# Nanobody design against a Streptomyces vinaceus ferredoxin

The target is a ferredoxin from Streptomyces vinaceus, possibly one domain of the full protein. The site is built largely from loops, with contributions from helices and a strand, and mixes aromatic side chains with acidic ones.

Target sequence: MITPYWDPMPTARRLLSLEGAPYATFGTPVFQGEWADRNWRNVPGPFYGADTDCMQFGRDHAPGHVAFDDFHEFVYRQPVNERETEALVTAAGWEPYNNYAWDGDAHWTVEGVRTWWRERGRVREWAVAAAAEWSSYTENPSSEPQDHPVLG

Starting nanobody: QVQLVESGGGLVQAGGSLRLSCAASERIDSFYAAGWFRQAPGKEREFVAAILLSNDRTDYADSVKGRFTISRDNNKNTISLQMNSLKPEDTAVYYCAARMKSTGDTEEPFPLHWGQGTQVTVSS

Predicted structure:
Amino acid sequence: MITPYWDPMPTARRLLSLEGAPYATFGTPVFQGEWADRNWRNVPGPFYGADTDCMQFGRDHAPGHVAFDDFHEFVYRQPVNERETEALVTAAGWEPYNNYAWDGDAHWTVEGVRTWWRERGRVREWAVAAAAEWSSYTENPSSEPQDHPVLG
Amino acid sequence: QVQLVESGGGLVQAGGSLRLSCAASERIDSFYAAGWFRQAPGKEREFVAAILLSNDRTDYADSVKGRFTISRDNNKNTISLQMNSLKPEDTAVYYCAARMKSTGDTEEPFPLHWGQGTQVTVSS
């Protein structure tokens, strides 16, 4: 960790305990994802996407934090303040299976983080290929890889 | 403004079949993904099925796998849900949803639209 850790969990718990459950679009509990089902593209940290559906609602609510492959969402940037945490909790609540998770800090080890850093080139290579294919679908004149949410 | 209109709902005996259709006001070539959701009285909205239109990959709720099939028909400009082996537990209002391809609009790059729903009732 290069900067002081900001713990998003107190904010996330507070938001999910609010009267009327404003973040539980598809019911409770919002965070039901399991570590064994995590998308391999998730960055280390407390939040991660697991077996999410292919409608990809998370981009609507947290485009600076979540992205998607062909079928599943993942977290590419962990929240570092209350506003970003609210965006991510909103994205998780809009996932129809409730298959985001928030127990990543219980699972990531020093060894796991080091391995992820060693292999992080895989995610970048995937993102470059995906951004090129993405641009061809949208008829966007850019065609630049930076149009992909992970690279952008 | 995309409009989605569901049809094909109705009353059917348990074990029977229905085919729902979602007609779109724009070509489905402009869709990124489409899906079906349902809501029974007193219950929360539930995911049923989705299709990614770039390659026709599909996803289903466990409760409907093997019985329901989502598909597209470019000629009729529809997204369909074939529902076989229906059970009383499938009784609900069924909603079509469609996610549009990127418009280049930084405020709303991938718009999501919902239909108004069609009732499916399965009698025992």
């Amino acid at each position: 960790m290069i900067t002081p850790y900001w713990d998003p969990m107190p904010t996330a718990r507070r938001l999910l305990s609010l009267e009327g459950a404003p973040y539980a679009t598809f019911g409770t509990p919002v965070f039901q994802g399991e570590w064994a089902d995590r998308n391999w593209r998730n960055v280390p940290g407390p939040f991660y996407g697991a077996d999410t559906d292919c409608m990809q609602f998370g981009r609507d609510h947290a485009p600076g934090h979540v992205a998607f492959d062909d079928f599943h969402e993942f977290v590419y940037r962990q929240p570092v303040n209350e506003r970003e945490t609210e965006a991510l909790v909103t994205a998780a609540g809009w996932e129809p299976y409730n298959n985001y998770a928030w127990d990543g800090d219980a699972h990531w080890t020093v060894e796991g983080v080091r391995t992820w850093w060693r292999e992080r080139g895989r995610v970048r290579e995937w993102a470059v290929a995906a951004a090129a294919e993405w641009s061809s679908y949208t008829e966007n004149p850019s065609s630049e890889p930076q149009d992909h949410p992970v690279l952008g | 403004q995309v409009q989605l209109v569901e049809s094909g709902g109705g009353l059917v005996q348990a074990g029977g079949s229905l085919r729902l259709s979602c007609a779109a006001s724009e070509r489905i070539d402009s869709f990124y993904a489409a899906g079906w959701f349902r809501q029974a009285p007193g219950k929360e909205r539930e995911f049923v099925a989705a299709i990614l239109l770039s390659n026709d990959r599909t996803d289903y709720a466990d409760s409907v796998k093997g019985r329901f099939t989502i598909s597209r028909d470019n000629n009729k400009n529809t997204i369909s849900l074939q529902m076989n082996s229906l059970k009383p537990e499938d009784t609900a209002v069924y909603y079509c949803a469609a996610r549009m391809k990127s418009t280049g609009d930084t405020e709303e790059p991938f718009p999501l639209h919902w239909g108004q729903g069609t009732q499916v009732t399965v009698s025992s």

Numbering is sequential along each chain and follows no antibody scheme. Nothing here is measured: every structure and outcome is a computed prediction.

At the start, the nanobody's framework residues Phe37, Arg45 and Phe47 together cover target Phe26, Phe57, Pro96 and Tyr97. Its CDR2 lies by target Met55, Asp70 and Phe71, while CDR1 and CDR3 reach target Gln56, Asp60 and Trp134. Every replacement is in the nanobody, and each variant is made from and compared with the parent sequence, the best design up to that point.

1. A34I/I51L/L52I/T58R alters CDR1 and CDR2. Leu52 packs against target Asp70, while Ala34, Ile51 and Thr58 only graze target Met55, Cys54 and Phe71, respectively. The variant ranks worse. It has no reliable pose, so its contacts cannot tell us which replacement is responsible.

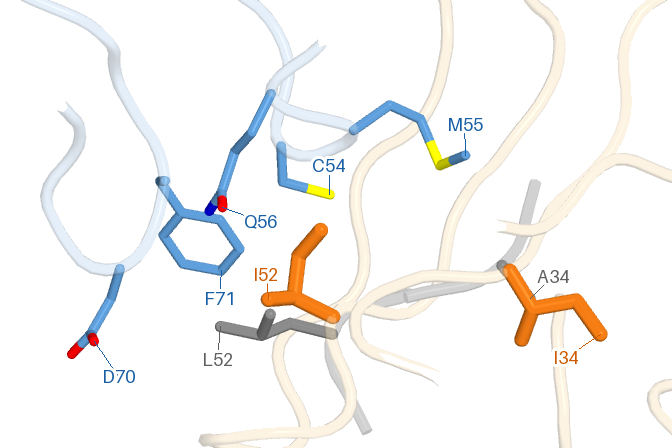
L52I and A34I on the parent's pose near target Met55, Asp70 and Phe71, with old side chains gray, new ones orange and target residues blue. Throughout, dashed lines are the polar contacts of just the one model drawn; the discussion ignores those that don't recur across predictions.

2. S54E/R99D adds an acid to both CDR2 and CDR3. Ser54 has no lasting contact, whereas Arg99 forms a salt bridge with target Asp60 and hydrogen-bonds to the target's Met55 backbone. Computed binding goes down sharply, and the placement becomes uncertain. Facing one carboxylate with another is a plausible cause, though Glu54 may contribute.

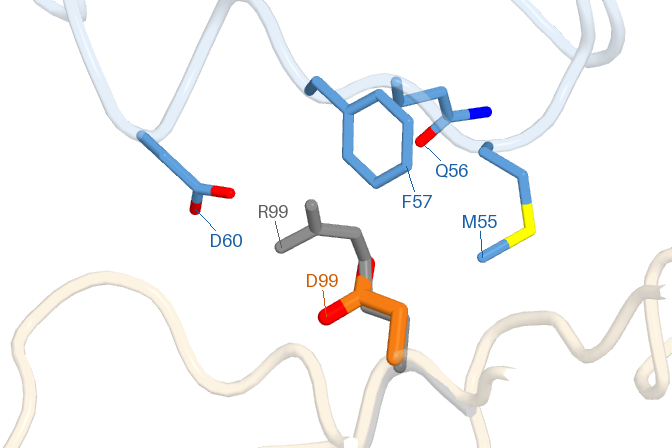
R99D on the parent's pose, near target Met55 and Asp60.

3. Y32R/R99L pairs a leucine at Arg99, the partner of target Asp60, with an arginine in CDR1. There Tyr32 hydrogen-bonds to target Gln56 and packs against it, Phe68 and Trp134. The pair is predicted to be deleterious. No dependable pose emerges; losing either the salt bridge or the aromatic packing could account for that.

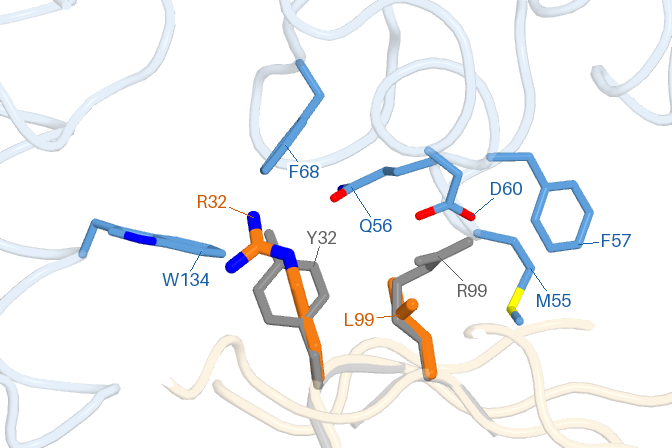
Y32R and R99L on the parent's pose, near target Gln56, Asp60, Phe68 and Trp134.

4. Y32R/G35Y/L52F/S102R takes Tyr32 off the same target patch and enlarges three other residues. Gly35 brushes target Met55, Leu52 rests on target Asp70, and Ser102 has no steady partner. This variant comes out far behind in the prediction, without a trustworthy pose. A tyrosine may not fit where glycine sat, but that replacement is not isolated.

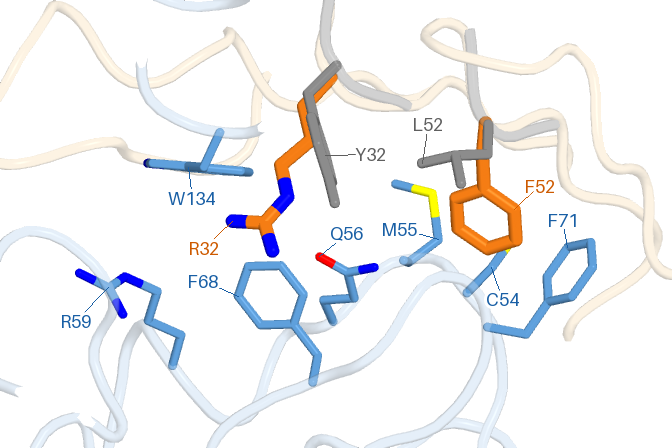
Y32R and L52F on the parent's pose, near target Gln56, Phe68, Phe71 and Trp134.

5. L52K/G104D/D105F/E108V changes Leu52, against target Asp70, and three CDR3 residues that make no stable contact. The variant is predicted to bind better and becomes the parent sequence. Lys52 forms a salt bridge with target Asp70, hydrogen-bonds to its backbone and packs against it and Phe71. Phe105 settles among target Phe68, Ala131, Trp134 and His148. Asp104 stays free, Val108 skims target Arg59, and the nanobody's Phe110 loses its packing on that arginine. Charge pairing and aromatic burial both seem likely to help, although their shares cannot be separated.

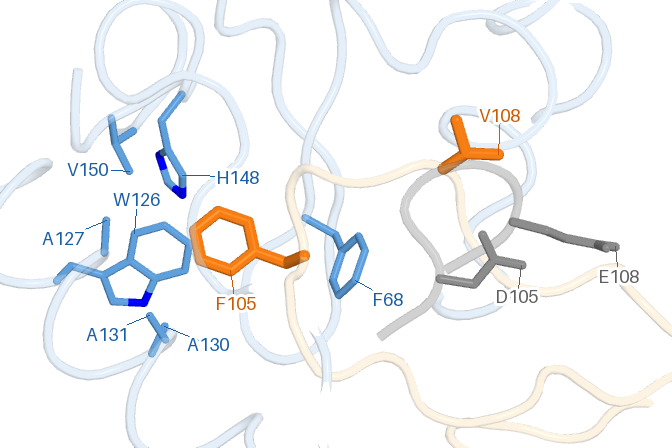
D105F and E108V, with the old binder laid onto the new pose, near target Phe68, Ala131 and His148.

6. D104E lengthens a CDR3 acid that has no steady partner. It probably ranks worse, and the parent is kept. The Glu104 backbone hydrogen-bonds to target Arg59, and the nanobody's Phe105 adds packing on target Pro149. These added contacts do not explain the apparent decline.

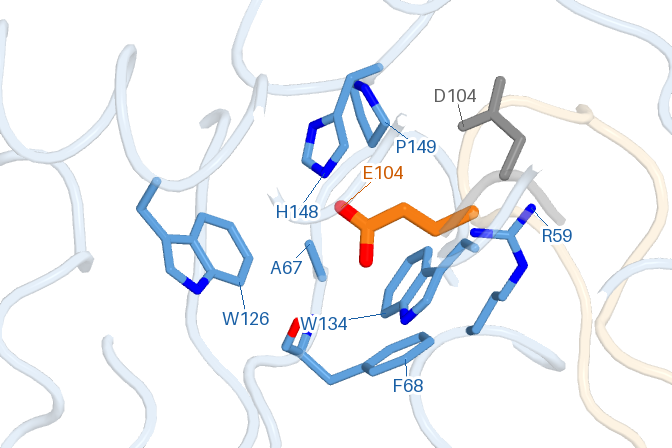
D104E near target Arg59, Phe68 and Trp134.

7. R99N/E107H/V108L/L112I reworks CDR3. In this parent, Arg99 pairs with target Asp60, packs on Gln56 and hydrogen-bonds to the Met55 and Gln56 backbone. The Glu107 backbone bonds to target Arg59, which Val108 grazes, and Leu112 lies on target Phe57. Predicted binding is far worse, with no settled pose. Asparagine lacks arginine's reach and charge, making it one suspect among the four.

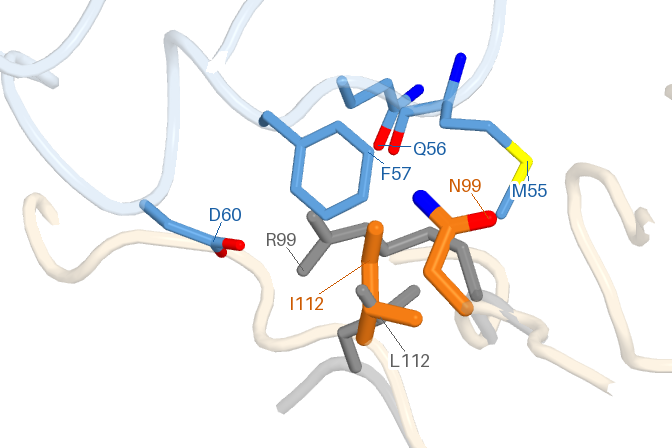
R99N and L112I on the parent's pose, near target Phe57 and Asp60.

8. Y32F/A33P removes a hydroxyl and stiffens CDR1. Tyr32 here packs on target Gln56, Phe68 and Trp134 and hydrogen-bonds to the Asp70 backbone; Ala33 touches target Cys54. The variant comes out behind in the prediction. The pose shifts, putting Phe32 on target Arg59, Pro33 on target Cys54, Met55 and Gln56, and the nanobody's Phe31 on target Tyr137. Lys52 loses its packing and backbone bond at target Asp70, and Glu44 its bond to the target's Gly27 backbone. The new packing may not repay the lost hydrogen bonds.

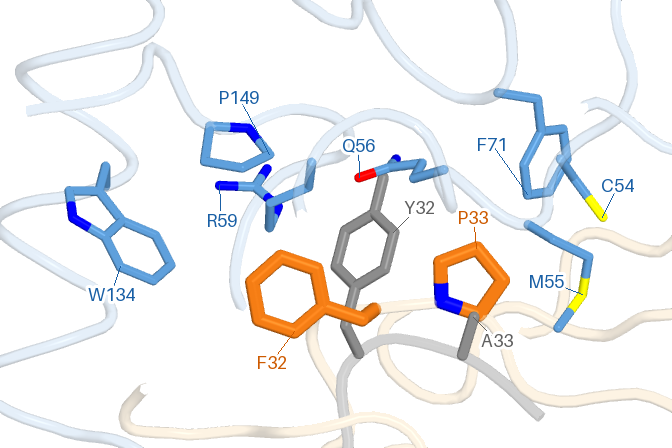
Y32F and A33P, with the old binder laid onto the new pose, near target Cys54, Gln56 and Arg59.

9. M100L exchanges hydrophobic side chains at a CDR3 position with no persistent contact. The replacement is predicted to be neutral and is not kept. Leu100 also stays clear of the target, which probably explains the tolerance. Elsewhere, Lys101 gains a hydrogen bond to target Tyr137 and the nanobody's Asp59 loses one to target Tyr97.

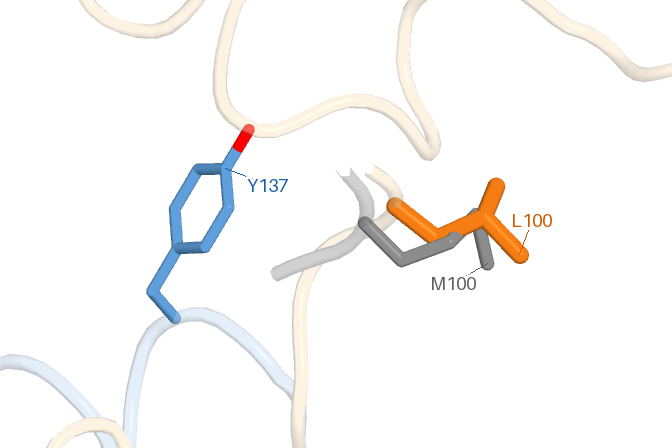
M100L near target Tyr137.

10. V108S puts a small polar residue in place of a valine that just reaches target Arg59. Computed binding goes down. Ser108 makes no steady contact. So light a touch seems little to lose, and valine may also help shape CDR3.

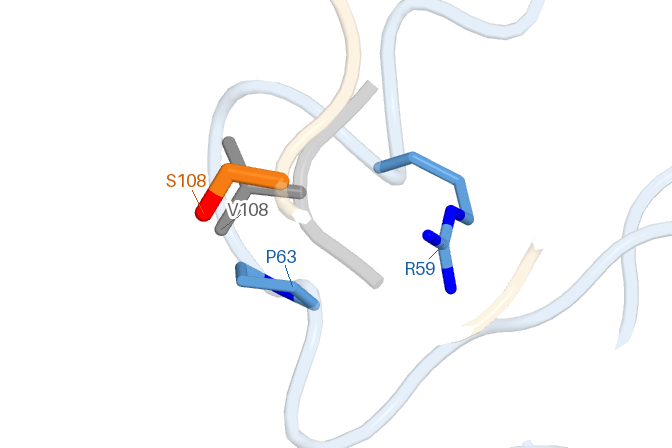
V108S near target Arg59 and Pro63.

11. D59R/R99N changes the nanobody's Asp59, which packs on target Phe71 and Tyr97 and hydrogen-bonds to the latter, together with Arg99, the partner of target Asp60. The variant ranks far worse. It cannot be placed reliably, and since each replacement removes a polar interaction, either or both could be responsible.

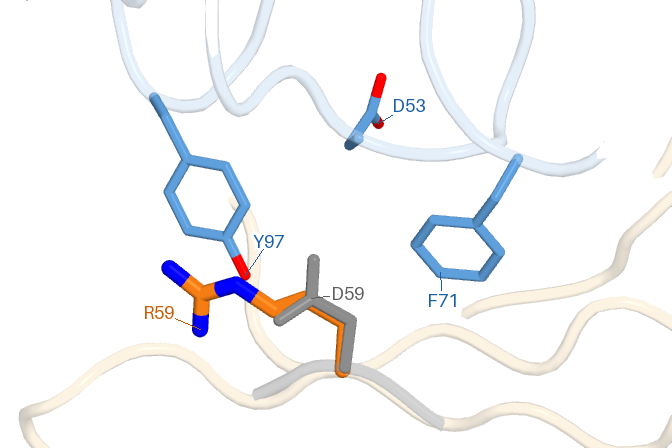
D59R on the parent's pose, near target Asp53, Phe71 and Tyr97.

12. D104N removes the charge from the unpartnered CDR3 aspartate while keeping its size. The replacement is predicted to be deleterious. Asn104 brushes target Trp134, and the nanobody's Ala50 comes off target Met55. Since glutamate probably falls short too, aspartate may favor a useful loop conformation, though the contacts do not establish this.

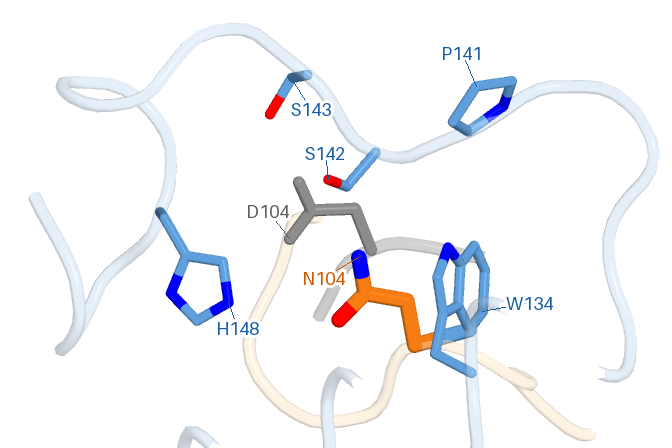
D104N near target Trp134 and His148.

13. F105R replaces the CDR3 ring lying among target Phe68, Ala131, Trp134 and His148. On its own, it sends computed binding far down and leaves no credible pose. In this parent, the largely nonpolar patch appears to suit an aromatic ring much better than a flexible, charged side chain.

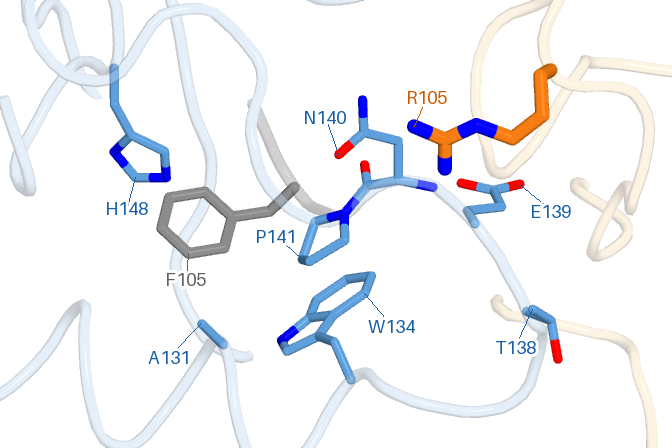
F105R on the parent's pose, near target Ala131, Trp134 and His148.

14. A97Y/K101I changes two CDR3 residues in marginal contact, Ala97 with target Met55 and Lys101 with target Tyr137. The variant is predicted to bind much worse. Its pose is unresolved. A tyrosine at the base of CDR3 may crowd the interface, but Ile101 cannot be excluded as a cause.

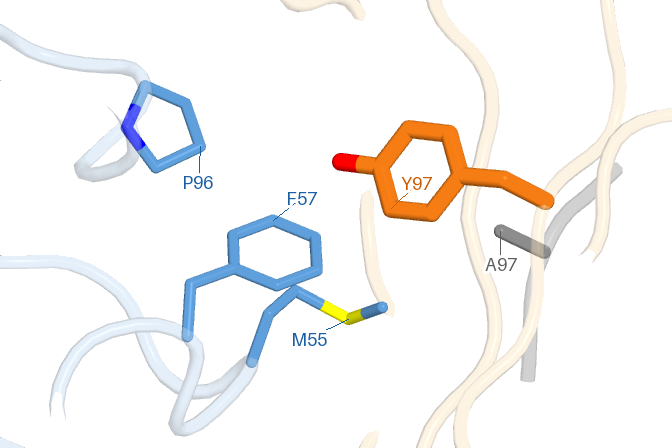
A97Y near target Met55, Phe57 and Pro96.

15. R99I/V108I puts isoleucine at Arg99, which engages target Met55, Gln56 and Asp60, and at Val108, on the edge of target Arg59. The pair ranks far worse, with no convincing placement. Isoleucine can supply neither the salt bridge nor arginine's side-chain hydrogen bonds, so position 99 is the likelier cause.

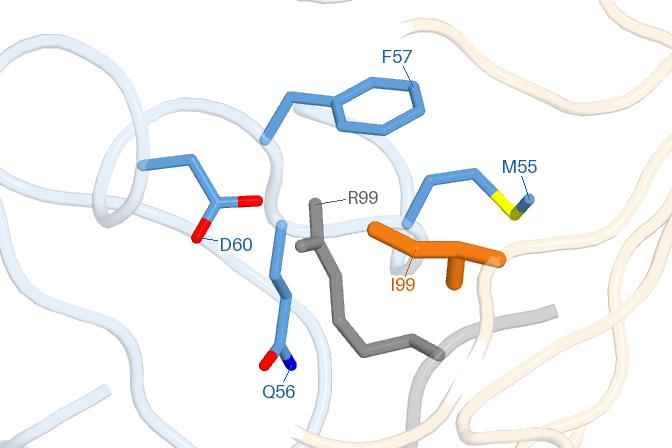
R99I near target Met55, Gln56 and Asp60.

16. R57W substitutes a broad, rigid ring for the CDR2 arginine that packs on target Phe71. This single replacement comes out far behind in the prediction. There is no reliable pose to inspect, but the site may need arginine's flexibility, or its positive charge near the target's acidic loops.

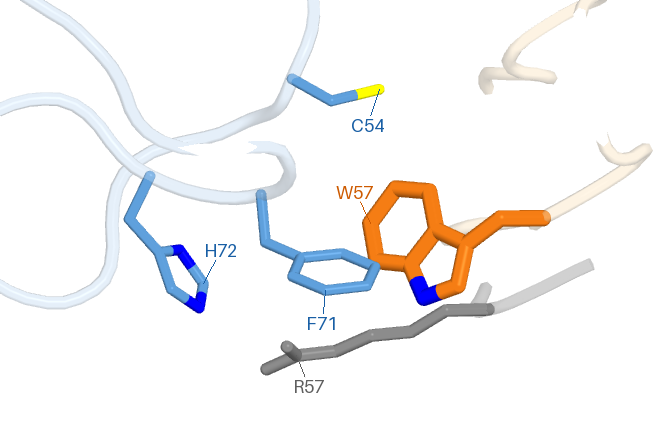
R57W near target Cys54, Phe71 and His72.

17. I28T/L53G trims hydrophobic residues in CDR1 and CDR2, neither in steady contact with the target. Computed binding goes up markedly, and the variant becomes the parent sequence. Neither new residue makes a lasting contact, but the pose shifts. The nanobody's Phe47 gains packing on target Phe26, and its Asn55 and Arg57 hydrogen-bond to the backbone of target Asp70 and Thr52, respectively. Tyr32 gives up its packing on target Gln56 and its bond to target Asp70, and Lys52 no longer packs on that aspartate. The benefit looks indirect, perhaps from glycine letting CDR2 reseat, although Thr28 may share the credit.

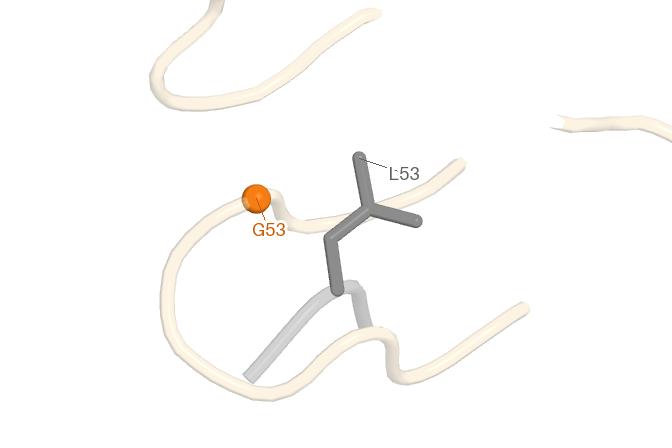
L53G, with no target residue close enough to be drawn.

18. N55G removes the CDR2 side chain that hydrogen-bonds to the target's Asp70 backbone. The replacement is predicted to be beneficial and is kept. Gly55 has no steady contact, but the nanobody's Asp56 now packs on target Phe71, and Tyr32 regains packing and a hydrogen bond with target Gln56. Glycine plausibly eases the CDR2 turn, allowing a fit worth more than the lost bond.

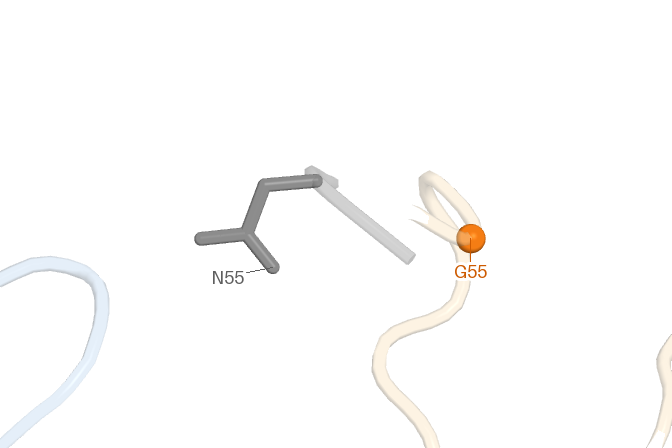
N55G, with the old binder laid onto the new pose and no target residue close enough to be drawn.

The best design overall carries I28T/L52K/L53G/N55G/G104D/D105F/E108V. It ranks far better than the start, and its interface is predicted with confidence.

Final nanobody: QVQLVESGGGLVQAGGSLRLSCAASERTDSFYAAGWFRQAPGKEREFVAAIKGSGDRTDYADSVKGRFTISRDNNKNTISLQMNSLKPEDTAVYYCAARMKSTDFTEVPFPLHWGQGTQVTVSS

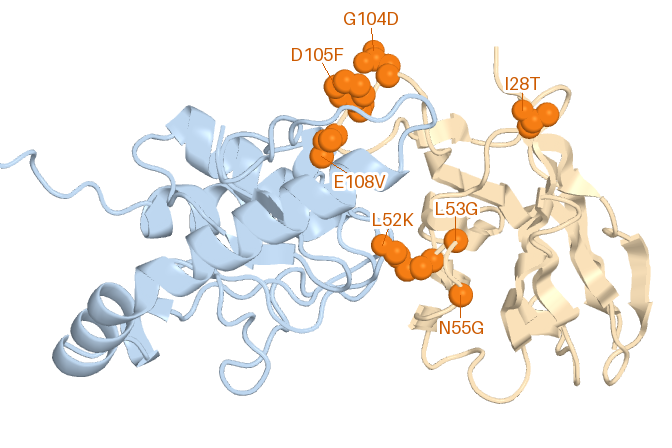
The whole final complex, with the target pale blue, the binder pale orange and side chains that differ from the start as orange spheres.

For this target, the predictions favor a broad hydrophobic face bordered by well-placed polar groups. The nanobody's Phe37, Arg45, Phe47, Leu112 and Trp114 cover target Phe26, Phe57, Pro96 and Tyr97. Its Tyr32 offers a ring and a hydrogen bond to target Gln56. Position 99 appears to need a long cation that reaches target Asp60 and the Met55 and Gln56 backbone: every variant lacking this arginine ranks worse, although each carries other replacements too.

In CDR2, the models favor Lys52 bonding to the target's Asp70 backbone, Arg57 against target Cys54 and Phe71, and Asp59 bonding to target Tyr97, despite the like charge of target Asp53 nearby. Glycine suits position 55 and possibly 53. In CDR3, they favor Asp104 and a nonpolar residue at 108, where valine finally packs on target Phe68 and Trp134. Phenylalanine is strongly preferred to arginine at 105 in the earlier pose, though it is not among the final contacts.

The predictions argue against giving up Arg99, putting tryptophan at 57 or serine at 108, and, more tentatively, adding bulk at the small nanobody positions 34, 35 and 97 beside target Met55.